# Mutating a nanobody against a DUF2277 domain-containing protein

The starting nanobody sat against a helical, highly charged surface of its target, a DUF2277 domain-containing protein.

Target sequence: MCRNIKPLFNFDPPATDEEVRDAALQFVRKLSGTTKPSERNEAAFERAVDSIAACARELLDALETSQPPRNREEVAARARERSAMRFA

Starting nanobody: QVQLQESGGGLVMTGGSLRLSCAVSGRTLDPFAVAWFRQAPGKEREFVSGMQVGSGKTYSADSVKDRFTISRDKTKNTVYLQMNSLKPEDTAVYYCAASTRFIGSNIPDEDNYDYWGQGTQVTVSS

Modelled complex:
């Protein structure tokens, strides 16, 4: 689903291969309308995920910033604060 | 199916140079990563140098990164390892490997490679 694709750039430690592949997987699921491909379509589905992950990694490696790296725990904490404030 | 064939190994004197080649054939789909590994007698196989095919970003083991360079010729579908300033401790069987699955930062991890060549011997003598 689209809400599982979160920013991956400028974290310490950098985005892992699993994080990049998971983002690509969510994108392919959205486009294909399928959470799990049939056996017949598995090869095409998996190739698409891997190809998109490779392209995404290329982007992430090429991007530059002057901002300090973000911390995953800090980002998660801010997200919890935003969610809690909805009830105010 | 991907097939890998190494060539260019041989005997060389300390301080010399060799260029290994790895011909990639079979299926028409490009691999996502290619790498060289080596195994000396009595030792475990170790990572030498590898490349993300799409970006061209390369990775090398600390012991070789100032002396060895991986490269790829798209038109010949061939991977190279240029080895300069060779030392006796570089003596090993050198293996070419490729992955048909995405790998990015895990390039040095041999468990991510699903196709392997049969190896070529490099011997560095005093």
């Amino acid at each position: 689903m689209c809400r599982n694709i979160k920013p991956l750039f400028n974290f310490d430690p950098p985005a892992t291969d699993e994080e990049v592949r998971d983002a690509a997987l969510q994108f392919v699921r959205k486009l294909s309308g399928t959470t799990k491909p049939s056996e017949r379509n598995e090869a095409a589905f998996e190739r698409a995920v891997d190809s998109i992950a490779a392209c995404a990694r290329e982007l992430l490696d090429a991007l530059e910033t002057s901002q300090p790296p973000r911390n995953r725990e800090e980002v998660a904490a801010r997200a919890r604060e935003r969610s809690a404030m909805r009830f105010a | 199916q991907v097939q890998l064939q190494e060539s260019g190994g041989g005997l060389v004197m300390t301080g010399g140079s060799l260029r290994l080649s790895c011909a990639v054939s079979g299926r028409t789909l490009d691999p996502f990563a290619v790498a060289w590994f080596r195994q000396a007698p009595g030792k475990e196989r170790e990572f030498v140098s590898g490349m993300q095919v799409g970006s061209g970003k390369t990775y090398s083991a600390d012991s070789v990164k100032d002396r060895f360079t991986i490269s790829r010729d798209k038109t010949k579908n061939t991977v190279y390892l240029q080895m300069n300033s060779l030392k006796p401790e570089d003596t090993a069987v050198y293996y070419c490997a490729a992955s048909t699955r995405f790998i990015g930062s895990n390039i040095p991890d041999e468990d991510n490679y699903d196709y392997w060549g049969q190896g070529t011997q490099v011997t560095v003598s005093s």

Residues are numbered sequentially along each chain, without an antibody numbering scheme. Of the nanobody's binding loops, CDR1 lay along the target from R47 to A54, and CDR2 met target E58 and D61. CDR3 placed R101 beside target D50, set F102 among residues including target V20 and A53, and hydrogen-bonded to target D17.

All structures and binding effects were computed estimates, and none was tested experimentally. Each design was made from, and compared with, the best one so far, called the incumbent. Mutations always refer to the nanobody.

## 1. L29E, F32R, K57I and S105Q

L29 had rested on target R47, and F32 on target R47, D50, S51 and A54. K57 had formed a salt bridge with target D61, while S105 had hydrogen-bonded to target D17. Against the starting design, this variant's predicted binding was judged far worse.

No reliable bound arrangement emerged. Losing aromatic packing or the salt bridge could have contributed, but the mutations' effects could not be separated.

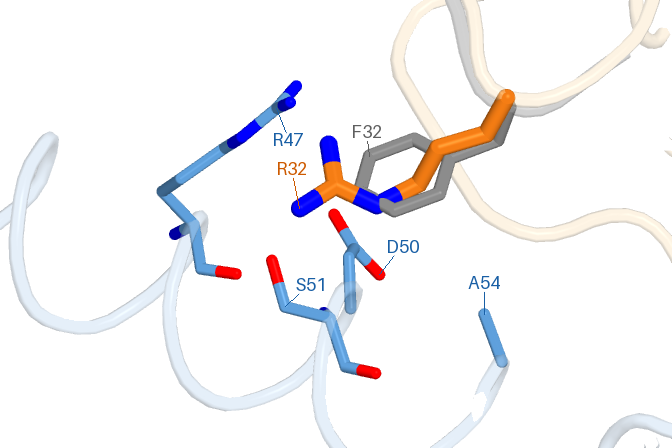
F32R is overlaid on the earlier design's pose, with the old side chain in gray, the new one in orange, and target R47, D50, S51 and A54 in blue. Throughout, dashed lines are the polar contacts of just the one model drawn; the description keeps to bonds found in a majority of the models.

## 2. L29F, D30S, F32L and F102L

L29, F32 and the backbone of D30 had all touched target R47, while F102 had nestled among target D17, V20, D50, A53, A54 and R57. With these mutations introduced, the computed verdict was severe impairment.

The nanobody could not be placed with confidence. Leucine is hydrophobic but lacks phenylalanine's broad, flat face, so poorer packing at positions 32 and 102 was one possible cause.

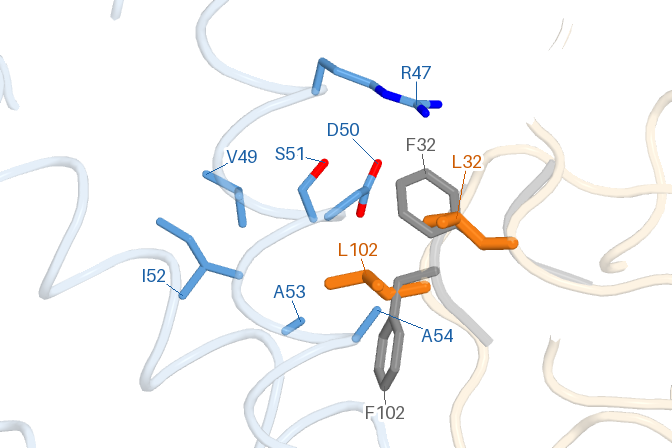
F102L and F32L are overlaid on the earlier pose near target R47, D50, S51, A53 and A54.

## 3. R101S

R101 had made a salt bridge with target D50 while lying near the similarly charged target R21. The variant's modeled engagement with the target likely faded.

Its pose was uncertain. Serine removed both an attraction and a possible repulsion, and the result suggested that the attraction mattered more.

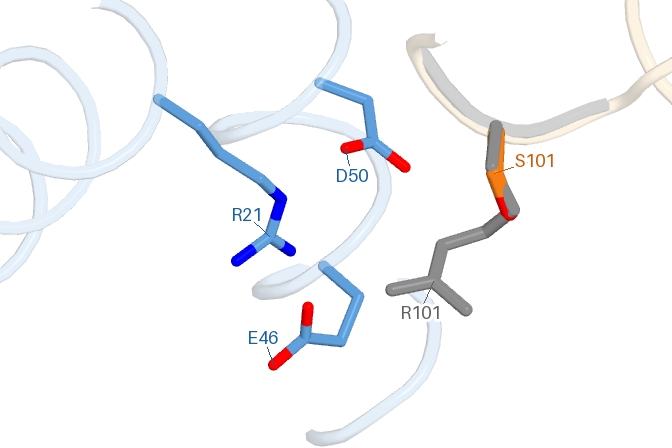
R101S is shown with target R21, E46 and D50.

## 4. S55A

S55, in CDR2, had leaned against target E58. S55A was predicted to be neutral for binding, so the starting design remained the incumbent.

Alanine kept that contact, and nanobody N106 gained packing against target D17. The serine hydroxyl apparently contributed little in this setting.

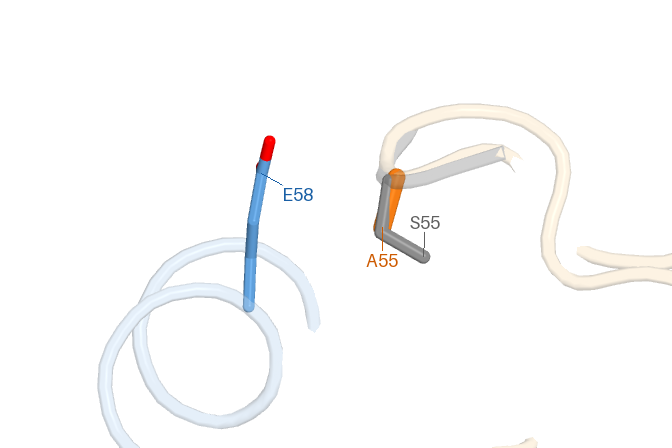
S55A is shown beside target E58.

## 5. N106D

N106, in CDR3, had made a backbone hydrogen bond to target D17. The variant's predicted binding was judged about equal to the incumbent's, and it was not adopted.

D106 kept the bond, which needed no particular side chain, and also packed against D17. That added contact may have offset the cost of bringing negative charges together.

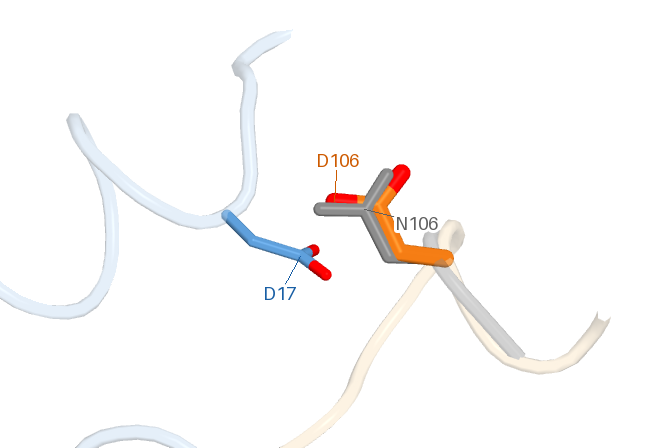
N106D is shown beside target D17.

## 6. G104R

G104 had also used its backbone to bond to target D17. With arginine there, the computed verdict was a large loss of binding.

No dependable pose was found. Glycine fits tight spaces and adopts unusual backbone angles, so a bulky replacement may have crowded the target or distorted CDR3.

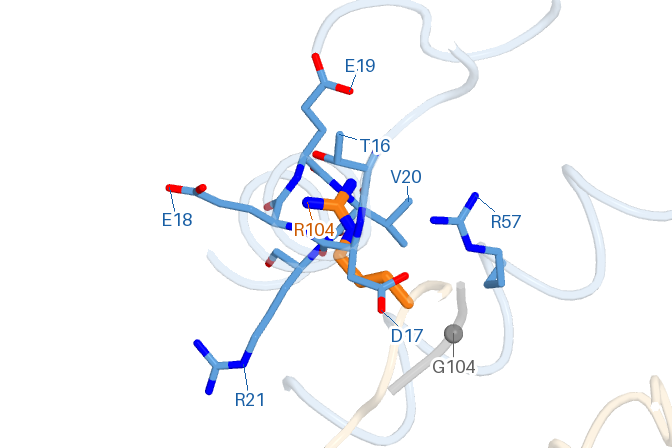
G104R is overlaid on the earlier pose near target D17, V20, R21 and R57.

## 7. Q52R

Q52, in CDR2, had only grazed target R57 and D61. The variant's modeled engagement likely intensified, and it became the incumbent.

R52 formed a salt bridge with target D61 and packed against target R57 despite their shared charge. Nanobody R101 also gained a salt bridge with target E46, and N106 packed against target D17. Arginine's reach and charge probably turned a marginal position into a useful one.

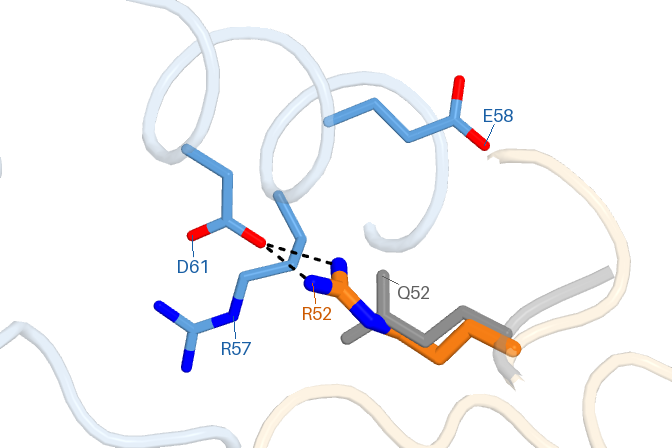
Q52R is shown with target R57, E58 and D61.

## 8. L29G

L29 had lain against target R47. Removing its side chain was predicted to be unfavorable for binding.

Glycine scarcely reached R47. Nanobody R101 lost its contacts with target E46 and R21, and N106 its packing on target D17. Lost packing and a more flexible CDR1 may have loosened the wider interface.

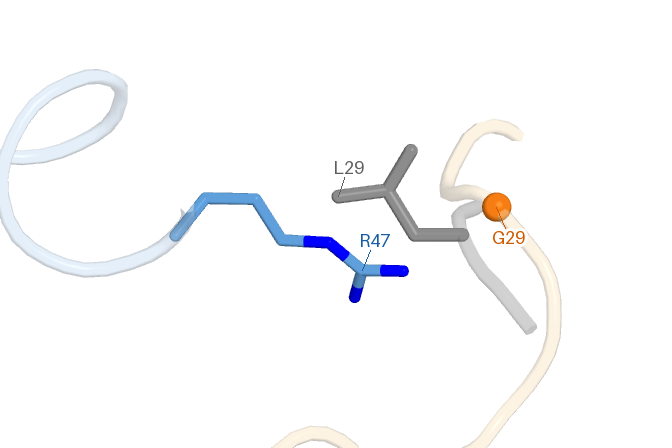
L29G is shown beside target R47.

## 9. G54L and K57R

In CDR2, G54 had made no consistent contact, and K57 had paired with target D61. Compared with the incumbent, this design's predicted binding was judged better, and both mutations were carried forward with Q52R.

Nanobody L54 packed against target A54, C55 and E58, while nanobody R57 formed a salt bridge with target E58. The gain could have come from covering unused surface, from the new charge pairing, or from both.

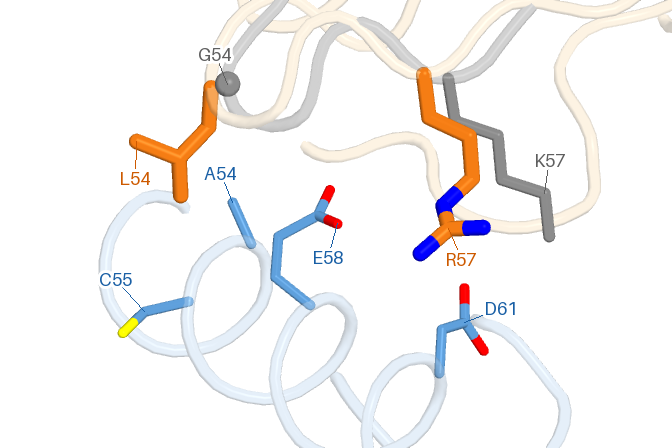
G54L and K57R are shown with target A54, C55, E58 and D61.

## 10. F102Y and S105D

F102 had occupied the patch around target V20 and A53, and S105 had bonded to target D17 through both backbone and side chain. With the pair introduced, the computed verdict was severe impairment.

Y102 hydrogen-bonded to target D17, D50 and R57 but no longer packed on V20. D105 kept only its backbone bond and sat near the like charge of target D61. Nanobody G104 and N106 lost their bonds to D17, although contacts to target R47 and D61 appeared elsewhere. The new polar bonds may not have repaid the repulsion and the cost of stripping water from polar groups.

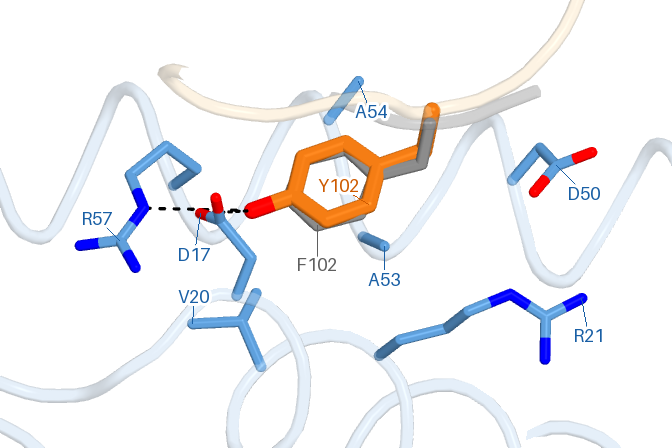
F102Y is shown with target D17, V20, R21, D50, A53, A54 and R57.

## 11. F102W and N106S

F102 had packed around target V20 and A53, and N106 had made a backbone bond to target D17. Modeled engagement likely remained steady, and the incumbent stayed.

W102 kept phenylalanine's contacts and extended to target R21, but S106 hardly met D17, and nanobody G104 lost its bond there. The larger ring seemed to fit, perhaps trading hydrogen bonds for packing.

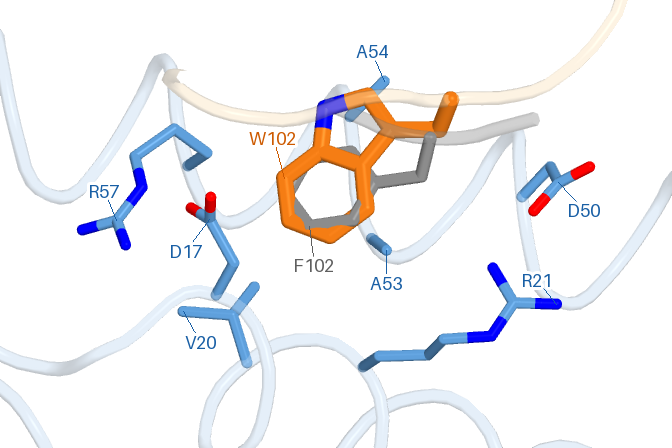
F102W is shown with target D17, V20, R21, D50, A53, A54 and R57.

## 12. F32R

F32 had covered target R47, D50, S51 and A54. On its own, F32R was predicted to be highly unfavorable for binding.

No convincing complex emerged. Although target D50 offered an opposite charge, arginine probably sacrificed ring packing and faced repulsion from target R47. This mutation might therefore have been enough to explain design 1.

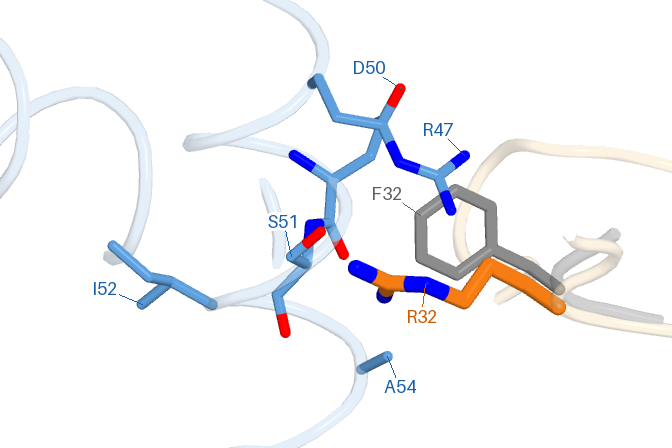
F32R is overlaid on the earlier pose near target R47, D50, S51 and A54.

## 13. L29D, T100S, F102W and N112A

In the incumbent, neither L29 nor N112 had a persistent target contact. T100 had brushed target R47 and D50, and F102 had filled the patch around target V20 and A53. The variant's predicted binding was judged better, and it became the incumbent with all four mutations.

D29 packed against target R47 and formed a salt bridge with it, while W102 added target R21. S100 stayed marginal, A112 made no lasting contact, and nanobody G104 and N106 lost their bonds to target D17. The salt bridge was a plausible source of the gain, since F102W had brought no net benefit alongside N106S, but no design isolated it.

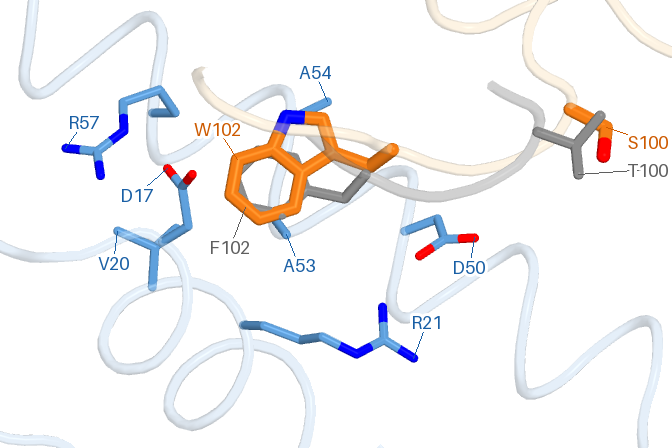
F102W and T100S are shown with target D17, V20, R21, D50, A53, A54 and R57.

## 14. L54I and R101G

Nanobody L54 had touched target A54, C55 and E58, and R101 had packed and paired with target D50. With both replaced, the computed verdict was impairment.

I54 lost contact with target A54, and G101 only skimmed D50. Losing the salt bridge probably hurt, as in design 3, though isoleucine's different branching may also have mattered.

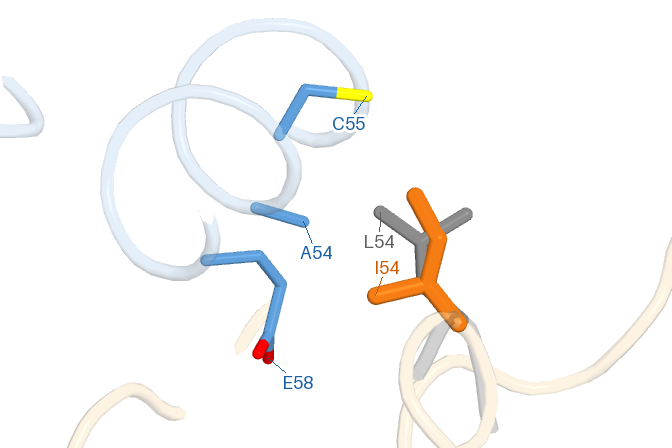
L54I is shown with target A54, C55 and E58.

## 15. D29R and G104H

D29 had paired with target R47, while G104 had retained only a faint contact with target D17. The variant's modeled engagement likely faded sharply.

Its placement was unresolved. D29R would have turned attraction to R47 into repulsion, and histidine may have crowded position 104, echoing design 6. Either could have been responsible.

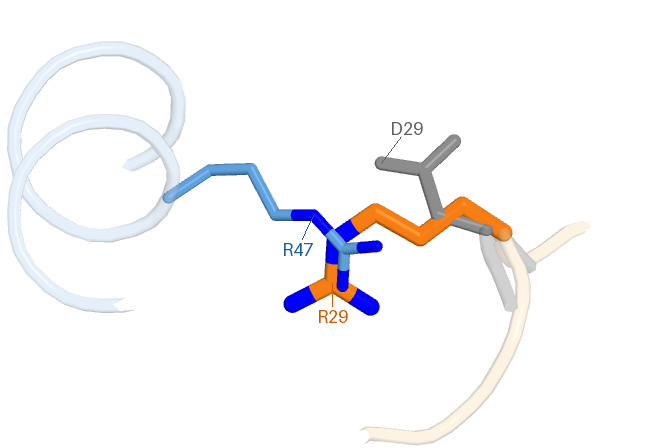
D29R is overlaid on the earlier pose beside target R47.

## 16. R52N and S55Y

R52 had formed salt bridges with target E58 and D61, and S55 had packed against and hydrogen-bonded to E58. Together, the mutations were predicted to be unfavorable for binding.

N52 hardly reached E58. Y55 packed on target C55 and E58, but nanobody L54 lost target A54 and C55, and F32 also lost target A54. Asparagine lacked arginine's charge, and tyrosine may have displaced its neighbors.

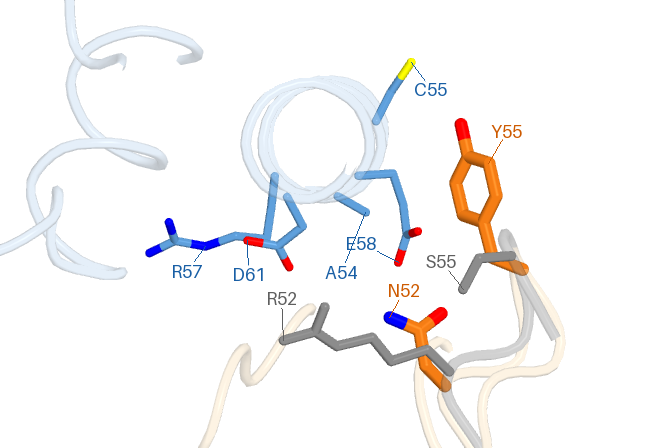
S55Y and R52N are shown with target A54, C55, R57, E58 and D61.

## 17. W102I

W102 had spanned target D17, V20, R21, D50, A53, A54 and R57. Against the incumbent, the variant's predicted binding was judged far worse.

No trustworthy pose was obtained. Isoleucine is short and branches close to the backbone, so it probably could not cover this patch despite being hydrophobic.

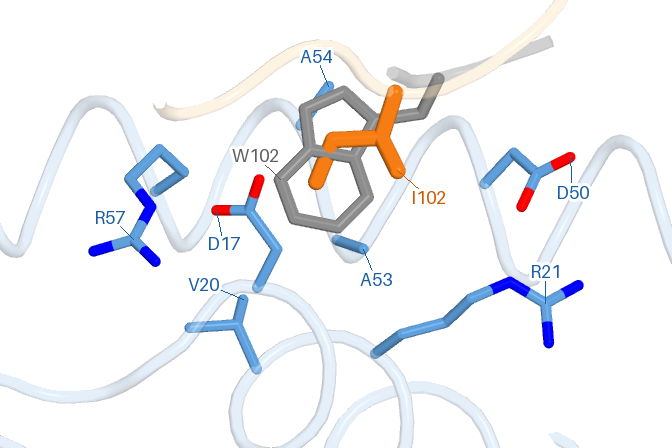
W102I is shown with target D17, V20, R21, D50, A53, A54 and R57.

## 18. W102M

The same tryptophan, centered on target V20 and A53, was next changed to methionine. The computed verdict for binding was impairment.

M102 kept much of the packing, but lost it at target R21 and D50, making a backbone bond to D50 instead. Nanobody G104 and N106 regained their bonds to target D17, and R101 packed on target R21. A long, flexible side chain apparently replaced the ring only in part.

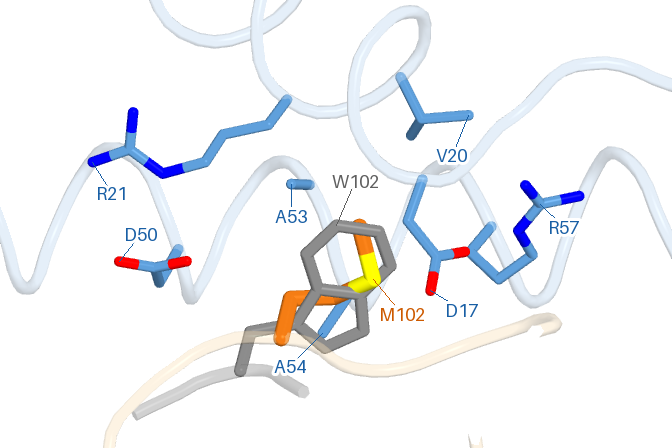
W102M is shown with target D17, V20, R21, D50, A53, A54 and R57.

## 19. D29I and W102S

D29 had formed a salt bridge with target R47, and W102 had covered the patch around target V20 and A53. Modeled engagement likely fell steeply.

I29 still packed on R47 without the charge pairing, and S102 packed only on target D50. Nanobody R52 gained packing on target E58. Emptying the patch was probably the main cost, though the lost salt bridge may have added to it.

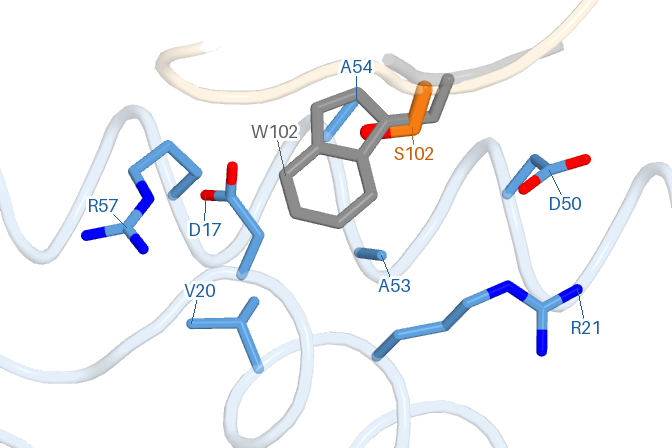
W102S is shown with target D17, V20, R21, D50, A53, A54 and R57.

## The final design and what the target favored

Design 13 was the best overall, carrying L29D, Q52R, G54L, K57R, T100S, F102W and N112A. It was predicted to bind far better than the start, with moderate confidence in the modeled interface.

Final nanobody: QVQLQESGGGLVMTGGSLRLSCAVSGRTDDPFAVAWFRQAPGKEREFVSGMRVLSGRTYSADSVKDRFTISRDKTKNTVYLQMNSLKPEDTAVYYCAASSRWIGSNIPDEDAYDYWGQGTQVTVSS

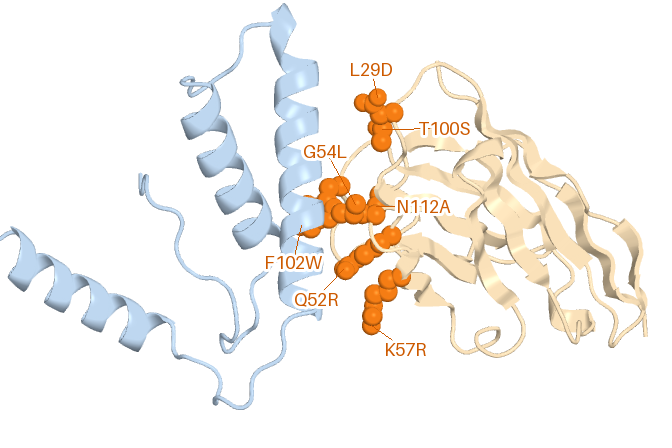
The whole final complex is shown with the target in pale blue, the nanobody in pale orange, and side chains that differ from the start as orange spheres.

The predictions favored aromatic anchors: phenylalanine at nanobody position 32, along the target helix from R47 to A54, and phenylalanine or tryptophan at 102, over target V20 and A53. Around them, they favored complementary charges, with arginine at 52 facing target E58 and D61 and arginine at 101 facing target D50. Aspartate at 29 beside target R47, leucine at 54 over target A54 and C55, and arginine at 57 also appeared in improved designs, though only in combinations. Glycine at 104 and serine at 105 suited the loop beside target D17, while positions 55 and 106 tolerated modest changes.

The predictions argued against arginine at 32, nonaromatic residues at 102, bulk at 104, glycine at 29 and removal of the charge at 101. Designs that put a positive charge at 29, dropped the one at 52, or combined tyrosine at 102 with aspartate at 105 also fared poorly. Overall, they favored broad ring packing bordered by well-placed salt bridges, and extra hydrogen bonds did not make up for disturbing that arrangement.